# Shaping a nanobody against the proteinase inhibitor BsuPI

The surface this nanobody covers on BsuPI, an intracellular proteinase inhibitor from Bacillaceae, is made of strands and neighbouring loops, with charged side chains set among hydrophobic ones. All structures and binding effects here are computed, not measured.

Target sequence: MRAIISLLITMLILFGCGNGHTSENQQEGGNNSESDLDIVAGDMVSSIIEISPLQYKYIVKNQTQETITLEFTSSQRVDYSVSTKEGQELFLYSSTASFLAALGEETIAPGEEFQYKINLTELNLQKGEYILTAWMTPEEGASFKITKEFTLE

Starting nanobody: QVQLQESGGGLVQPGGSLRLSCAASGRTDILNPMGWFRQAPGKGREFVASITGFDGMTDYTDSVKGRFTISRDNAKNTMYLQMNNLKPEDTATYYCARSRGFLLSSSPSYYDHWGQGTQVTVSS

Folding the sequences together gives this model.
Amino acid sequence: MRAIISLLITMLILFGCGNGHTSENQQEGGNNSESDLDIVAGDMVSSIIEISPLQYKYIVKNQTQETITLEFTSSQRVDYSVSTKEGQELFLYSSTASFLAALGEETIAPGEEFQYKINLTELNLQKGEYILTAWMTPEEGASFKITKEFTLE
Amino acid sequence: QVQLQESGGGLVQPGGSLRLSCAASGRTDILNPMGWFRQAPGKGREFVASITGFDGMTDYTDSVKGRFTISRDNAKNTMYLQMNNLKPEDTATYYCARSRGFLLSSSPSYYDHWGQGTQVTVSS
């Protein structure tokens, strides 16, 4: 770490493995509305914002200087789940949705962003505290994953 | 090959309404999202609204929410933008566009096919 691969691209390579720790961290994944845009993985930024009760927007923006290429085995691009704060999964979108069986590629150029609307109104959740988790679904595995806690009164 | 043609622009008074149409020809019957962008003099293209092809998911820029409605008729290969309660700041050339992938994006660079534009002028 001091080995300071402090240049840009190395960051992508080391991001997953070289966490020479920064001491400033407090890097707990706790979300609150202002920190939904925490930059963790190489300047790709993901967030979840509330549009109205039980309706959210998952947003991914490429703030890197390189085009990100993702490959998919179906028409699915996004998945999301709802769990209790204890980790019990209550809902997974892909378990109830249908997708076209089509190979595809997405490229996200520098500065581009996309969004996906998430509607939880039909889940009939009881009052309580929950975690909404959203991610992209490329073949290599969940990407740009982010969580947002919410309370249903 | 996709070709897009807008229509429905014109001059309208503040508070009025217009409906824009974007007719697509070529291989456009498939599920790629489409969108409306606008460009006022001296400004870059601004995202207005977008819609997915299959499930009809929509997104709008904040300044038009509640006033504009994007819709799509896949049988006619036509996308629409219903614009109500028009304001002078809505004056611009409006373009329809088709994205290169399945993501619903507000970024103009994600769109690989564009119409020629139709002028909307909101003026008393």
């Amino acid at each position: 770490m001091r080995a300071i691969i402090s240049l840009l691209i190395t960051m992508l390579i080391l991001f997953g493995c070289g966490n020479g720790h920064t001491s400033e961290n407090q890097q707990e994944g706790g979300n609150n509305s202002e920190s939904d845009l925490d930059i963790v993985a190489g300047d790709m930024v993901s967030s979840i914002i509330e549009i109205s009760p039980l309706q959210y927007k998952y947003i991914v923006k490429n703030q890197t200087q390189e085009t990100i290429t993702l490959e998919f085995t179906s028409s699915q691009r996004v998945d999301y789940s709802v769990s209790t704060k204890e980790g019990q999964e209550l809902f997974l979108y892909s378990s109830t949705a249908s997708f076209l069986a089509a190979l595809g590629e997405e490229t996200i150029a520098p500065g581009e962003e996309f969004q996906y609307k998430i509607n939880l109104t039909e889940l009939n959740l009881q009052k309580g505290e929950y975690i909404l988790t959203a991610w992209m679904t490329p073949e290599e595995g969940a990407s740009f994953k982010i969580t947002k806690e919410f309370t249903l009164e | 090959q996709v070709q897009l043609q807008e229509s429905g622009g014109g001059l309208v008074q503040p508070g009025g309404s217009l409906r824009l149409s974007c007719a697509a020809s070529g291989r456009t019957d498939i599920l790629n999202p489409m969108g409306w962008f606008r460009q006022a003099p001296g400004k870059g293209r601004e995202f207005v609204a977008s819609i997915t092809g299959f499930d009809g998911m929509t997104d709008y820029t904040d300044s038009v929410k509640g006033r504009f409605t994007i819709s799509r008729d896949n049988a006619k290969n036509t996308m629409y933008l219903q614009m109500n309660n028009l304001k002078p700041e809505d004056t611009a050339t409006y373009y329809c566009a088709r994205s290169r992938g399945f993501l619903l994006s507000s970024s103009p660079s994600y769109y690989d096919h564009w119409g020629q534009g139709t002028q909307v002028t909101v003026s008393s």

Numbering runs sequentially along each chain, without an antibody scheme. Each trial makes one substitution in the parent, the best design so far.

## Trial 1: Leu103Ile

The binder's Leu103, in CDR3, rests against target Arg77, Glu106, Ile108 and Phe114. Is Leu103Ile a stronger or weaker binder than the parent?

Prediction: Much weaker. No reliable binding arrangement emerges. Isoleucine is just as large but branches nearer the backbone, so the site probably demands a particular shape.

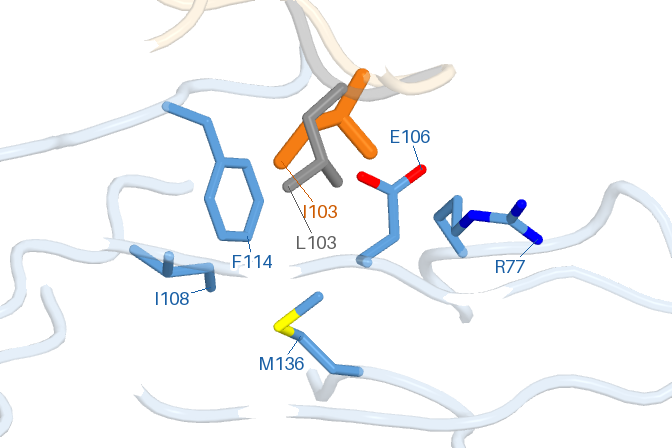
Leu103Ile overlaid on the parent's pose, old side chain gray and new orange, with target Arg77, Glu106, Ile108 and Phe114 in blue. The close-ups each come from a single predicted structure, whose polar contacts are dashed; only those that persist from model to model count as bonds in the text.

## Trial 2: Asp59Glu

In CDR2, Asp59 forms a salt bridge with target Lys57 and touches target Gln115. Does Asp59Glu make a better binder?

Prediction: No, a far poorer one. The model cannot place it with confidence. The charge is unchanged, so the extra carbon may push the carboxylate out of position.

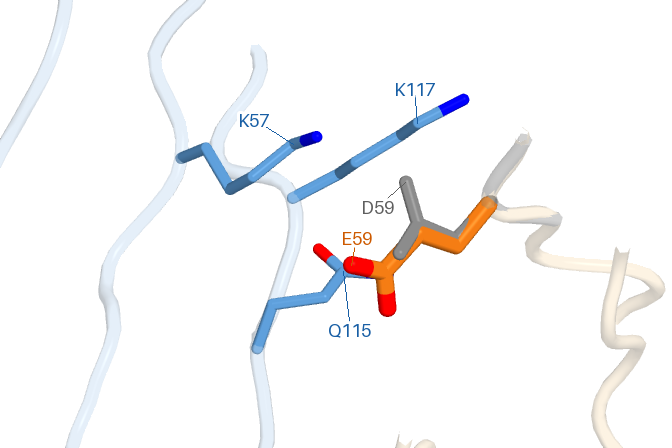
Asp59Glu overlaid on the parent's pose, with target Lys57, Gln115 and Lys117.

## Trial 3: Ser105Lys

Ser105, in CDR3, hydrogen-bonds to the backbone of target Glu113. Would you keep Ser105Lys or drop it?

Prediction: Drop it; binding suffers badly. The pose becomes uncertain. A positive charge sounds attractive near glutamates, but reaching the target's backbone probably takes a short side chain.

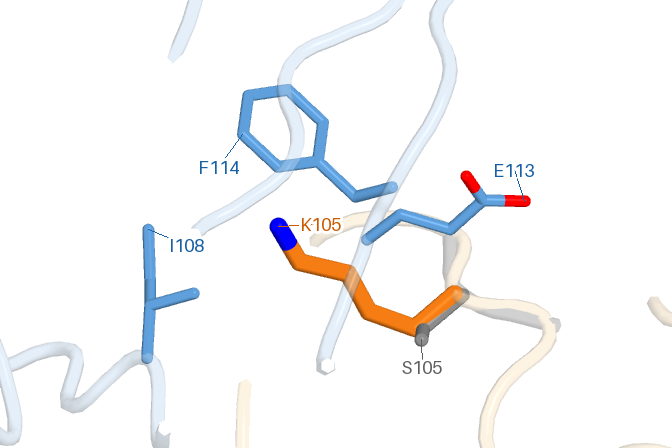
Ser105Lys overlaid on the parent's pose, with target Ile108, Glu113 and Phe114.

## Trial 4: Ser105Trp

Here the same serine, bonded to the backbone of target Glu113, becomes a large aromatic. Is Ser105Trp tighter or looser than the parent?

Prediction: Far looser. Again no dependable complex forms. Lysine and tryptophan both add bulk and remove the hydroxyl, and either change could be responsible.

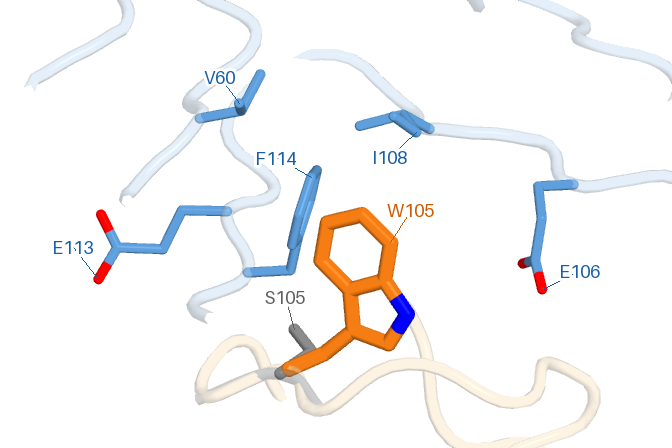
Ser105Trp overlaid on the parent's pose, with target Ile108, Glu113 and Phe114.

## Trial 5: Leu104Glu

The backbone of Leu104, in CDR3, hydrogen-bonds to that of target Gln115. How does Leu104Glu stack up against the parent?

Prediction: Far behind it. The backbone bond survives and Leu103 reaches target Met136, but CDR2 loses contacts: Met57 with target Tyr116, and Asp59 with target Gln115. Framework Lys65 also leaves the vicinity of target Lys57. An acid may sit poorly where leucine shields the paired backbones from water.

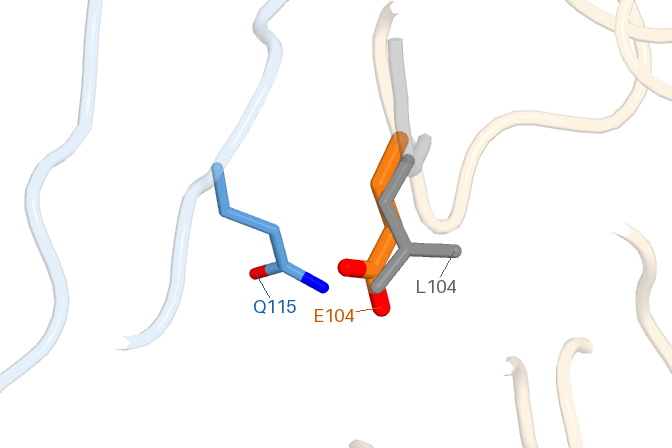
Leu104Glu with target Gln115.

## Trial 6: Leu103Phe

Leu103, nestled among target Arg77, Glu106, Ile108 and Phe114, now becomes aromatic. Should you expect Leu103Phe to boost binding?

Prediction: No, expect a steep decline. There is no trustworthy pose. With both isoleucine and a larger ring disfavored, hydrophobicity alone seems insufficient, and leucine's shape probably matters.

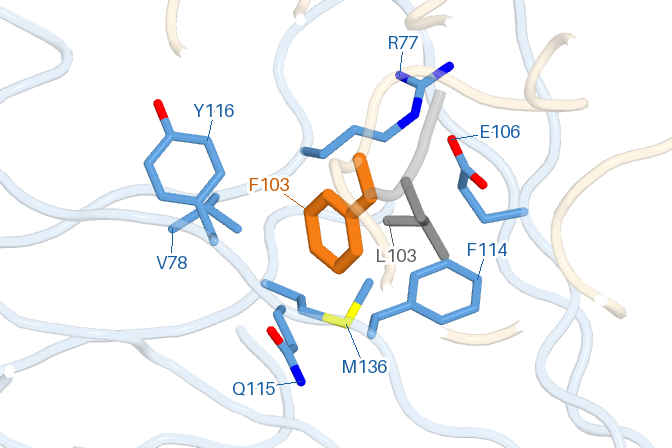
Leu103Phe with target residues including Arg77, Phe114, Tyr116 and Met136.

## Trial 7: Ser105Arg

Arginine offers several hydrogen-bond donors in place of Ser105's single link to the backbone of target Glu113. Is Ser105Arg stronger or weaker than the parent?

Prediction: Much weaker. Its placement is unresolved. As with lysine and tryptophan, the side chain is probably too long to do serine's close-range job.

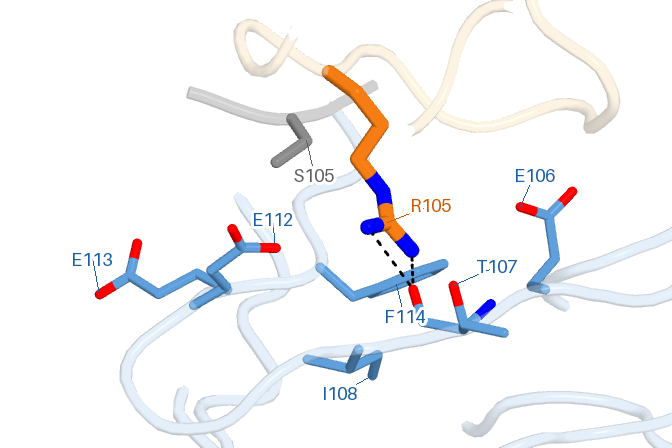
Ser105Arg with target Glu106, Glu112, Glu113 and Phe114.

## Trial 8: Ser109Asn

Ser109, in CDR3, lies against target Glu112 and hydrogen-bonds to it. Is the Ser109Asn version the better binder?

Prediction: No, it is far poorer. The model settles on no convincing pose. Asparagine can also donate a hydrogen bond, but its larger amide may not fit serine's geometry.

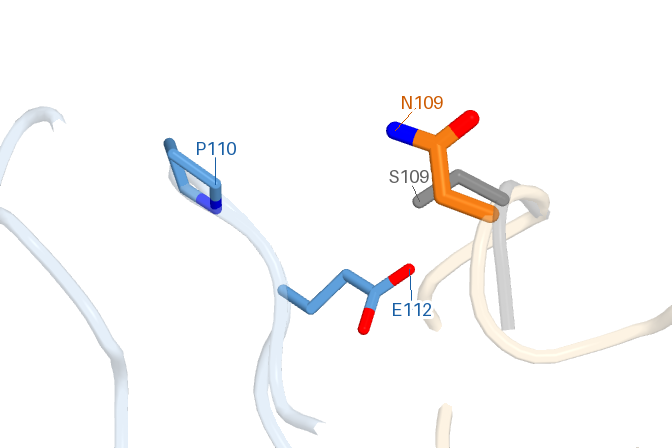
Ser109Asn overlaid on the parent's pose, with target Pro110 and Glu112.

## Trial 9: Phe102Gln

Phe102, in CDR3, leans on target Ser75 and Arg77 while its backbone hydrogen-bonds to target Glu106. Would you keep Phe102Gln or drop it?

Prediction: Keep it; binding improves. Glutamine gives up Ser75 but retains the other two contacts, and neighbouring Leu103 gains target Met136. A slimmer, polar side chain may suit this polar patch and let the leucine settle deeper. This variant becomes the parent.

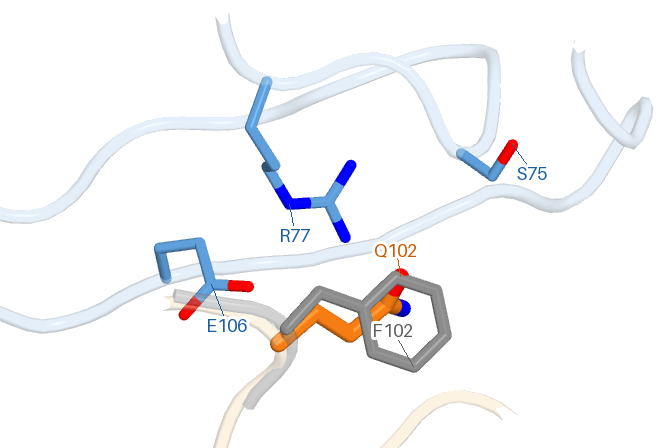
Phe102Gln with target Ser75, Arg77 and Glu106.

## Trial 10: Asn32Tyr

Asn32, in CDR1, has no lasting contact with the target. Is Asn32Tyr a tighter or looser binder?

Prediction: Neither; affinity roughly matches the parent's. Tyrosine finds no stable partner either, which probably explains the indifference. The parent keeps Asn32.

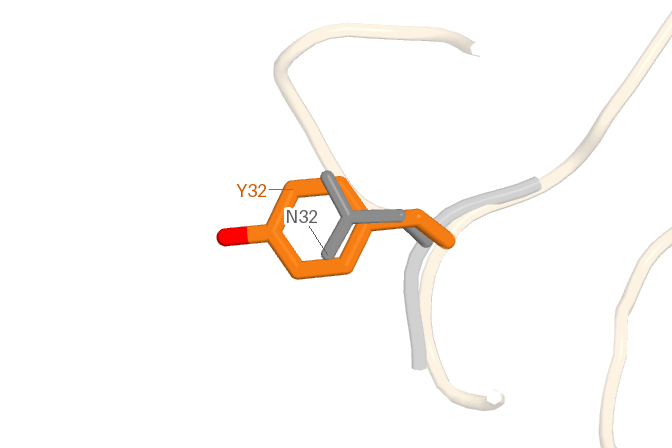
Asn32Tyr, with no target residue close enough to draw.

## Trial 11: Tyr110Ser

Tyr110, in CDR3, hydrogen-bonds to target Glu106, and meets target Glu112 through both packing and a backbone hydrogen bond. How does Tyr110Ser compare with the parent?

Prediction: Far behind. Serine keeps the backbone bond and adds its own bond to Glu112, and both it and Ser105 touch target Phe114. But the Glu106 bond disappears, Leu103 loses target Ile108, and Ser107 loses its bond to target Glu113. Tyrosine's reach probably braces the loop across both glutamates.

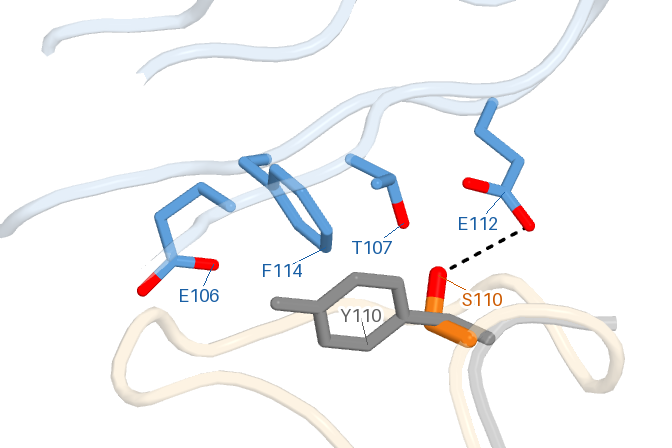
Tyr110Ser with target Glu106, Thr107, Glu112 and Phe114.

## Trial 12: Ser107Tyr

Ser107, in CDR3, touches target Glu112 and hydrogen-bonds to the backbone of target Glu113. Is Ser107Tyr likely to boost binding?

Prediction: No, expect a large decline. The ring spreads over target Gly111, Glu112 and Glu113, but the hydrogen bond is lost and the binder shifts, separating Leu103 from target Ile108 and Met136. Added surface apparently cannot repay a disturbed anchor.

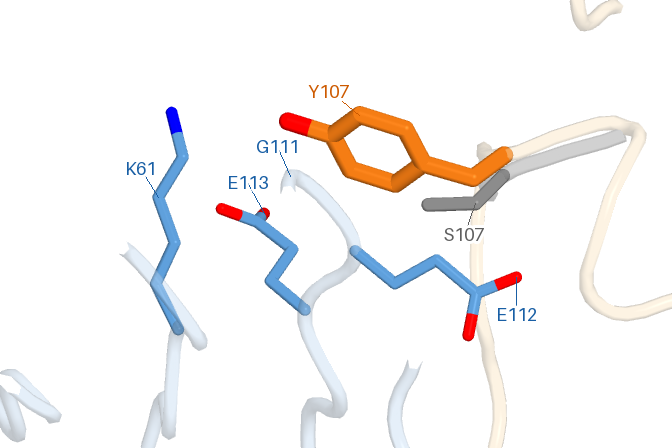
Ser107Tyr with target Lys61, Gly111, Glu112 and Glu113.

## Trial 13: Gln102Asp

The parent's Gln102 rests on target Arg77, with its backbone bonded to target Glu106. Is Gln102Asp stronger or weaker?

Prediction: Much weaker. No credible pose remains. Aspartate could in principle pair with the arginine, but it may be repelled by Glu106, and it is shorter than glutamine or phenylalanine.

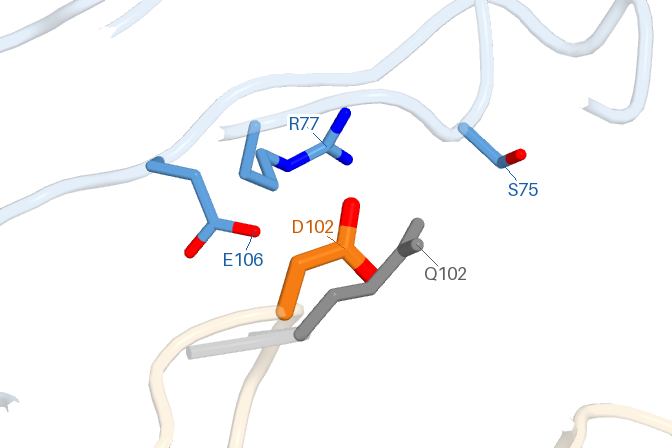
Gln102Asp overlaid on the parent's pose, with target Ser75, Arg77 and Glu106.

## Trial 14: Leu31Arg

Leu31, in CDR1, only grazes target Leu100 in the parent. Does Leu31Arg give a better binder?

Prediction: No, the two are on par. Arginine brushes target Leu100 and Ala102, while the binder's Gln102 loses its packing against target Arg77. Position 31 seems too peripheral to matter much, and leucine stays.

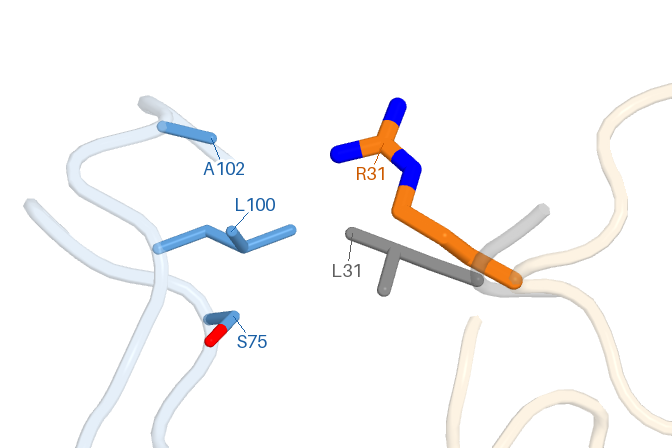
Leu31Arg with target Ser75, Leu100 and Ala102.

## Trial 15: Pro33Ala

Pro33, in CDR1, makes no consistent contact with the target. Would you keep Pro33Ala or drop it?

Prediction: Keep it; binding improves. Alanine makes no steady contact either, but Phe54 in CDR2 now meets target Ser75 and Phe99. The effect looks indirect: removing proline's rigid ring may let the neighbouring loop move in. This variant becomes the parent.

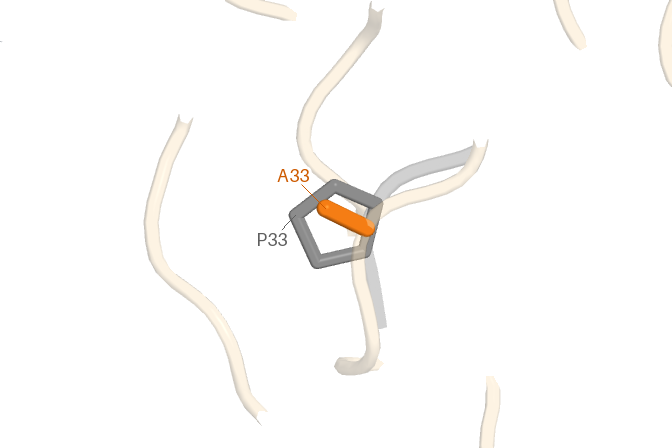
Pro33Ala, with no target residue near enough to show.

## Trial 16: Leu104Asp

In this parent, Leu104 both packs against target Gln115 and pairs with its backbone. Is Leu104Asp tighter or looser?

Prediction: Far looser. The backbone bond holds, and Gln102 gains hydrogen bonds to target Ser75 and Arg77. However, both position 104 and Asp59 lose their packing on Gln115, and Leu103 loses target Ile108. Like glutamate, aspartate probably covers this spot poorly and may repel the binder's own Asp59.

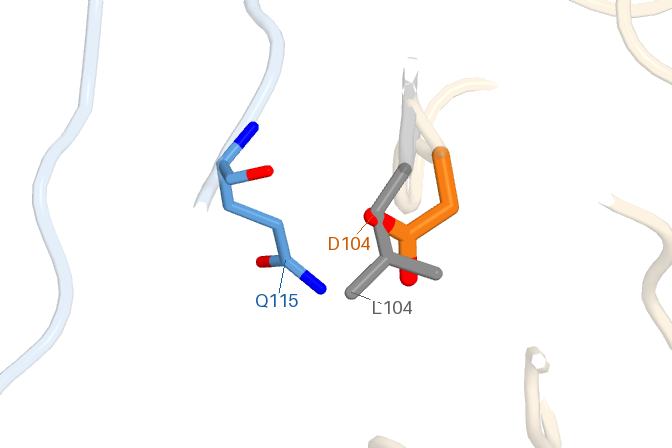
Leu104Asp with target Gln115.

## What this target wants from a binder

The best design is Pro33Ala+Phe102Gln, predicted to bind far better than the starting nanobody, with a confidently modelled interface.

Final sequence: QVQLQESGGGLVQPGGSLRLSCAASGRTDILNAMGWFRQAPGKGREFVASITGFDGMTDYTDSVKGRFTISRDNAKNTMYLQMNNLKPEDTATYYCARSRGQLLSSSPSYYDHWGQGTQVTVSS

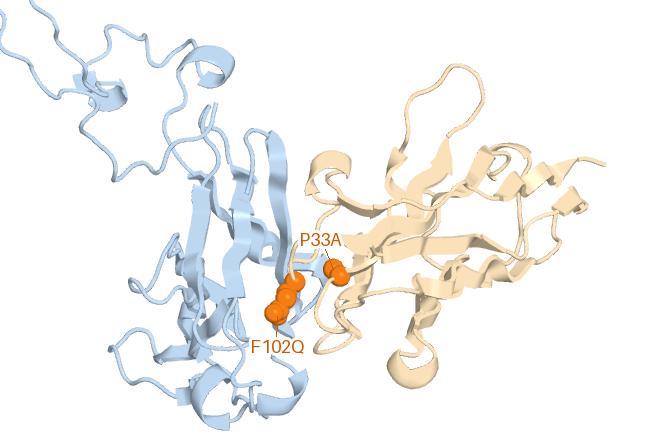
The whole final complex, target pale blue and binder pale orange, with the side chains changed from the start as orange spheres.

The predictions favor a CDR3 fitted closely to the target's strands. Binder position 103 prefers leucine, which contacts target Arg77, Glu106, Ile108, Phe114 and Met136. Position 104 favors leucine over either acid. Small serines at binder positions 105, 107 and 109 supply hydrogen bonds to target Glu112 and the Glu113 backbone, while Tyr110 spans target Glu106 and Glu112. Neutral, polar glutamine is the preferred residue of those tried at 102.

Outside CDR3, the models favor the short acid Asp59 opposite target Lys57, and alanine at 33, which may help Phe54 reach the target's loops. The binder's Arg100 also contacts target Thr107 and Glu112, and its Met57 and Thr58 meet target Lys117, though none of these was varied. Binder positions 31 and 32 tolerate the substitutions tried.

The predictions argue against enlarging those three serines, shrinking Tyr110, placing acids at 102 or 104, or assuming that conservative swaps at 59 and 103 are harmless. A charge that looks complementary is not enough here, and even new contacts can accompany weaker predicted binding when existing anchors are disturbed.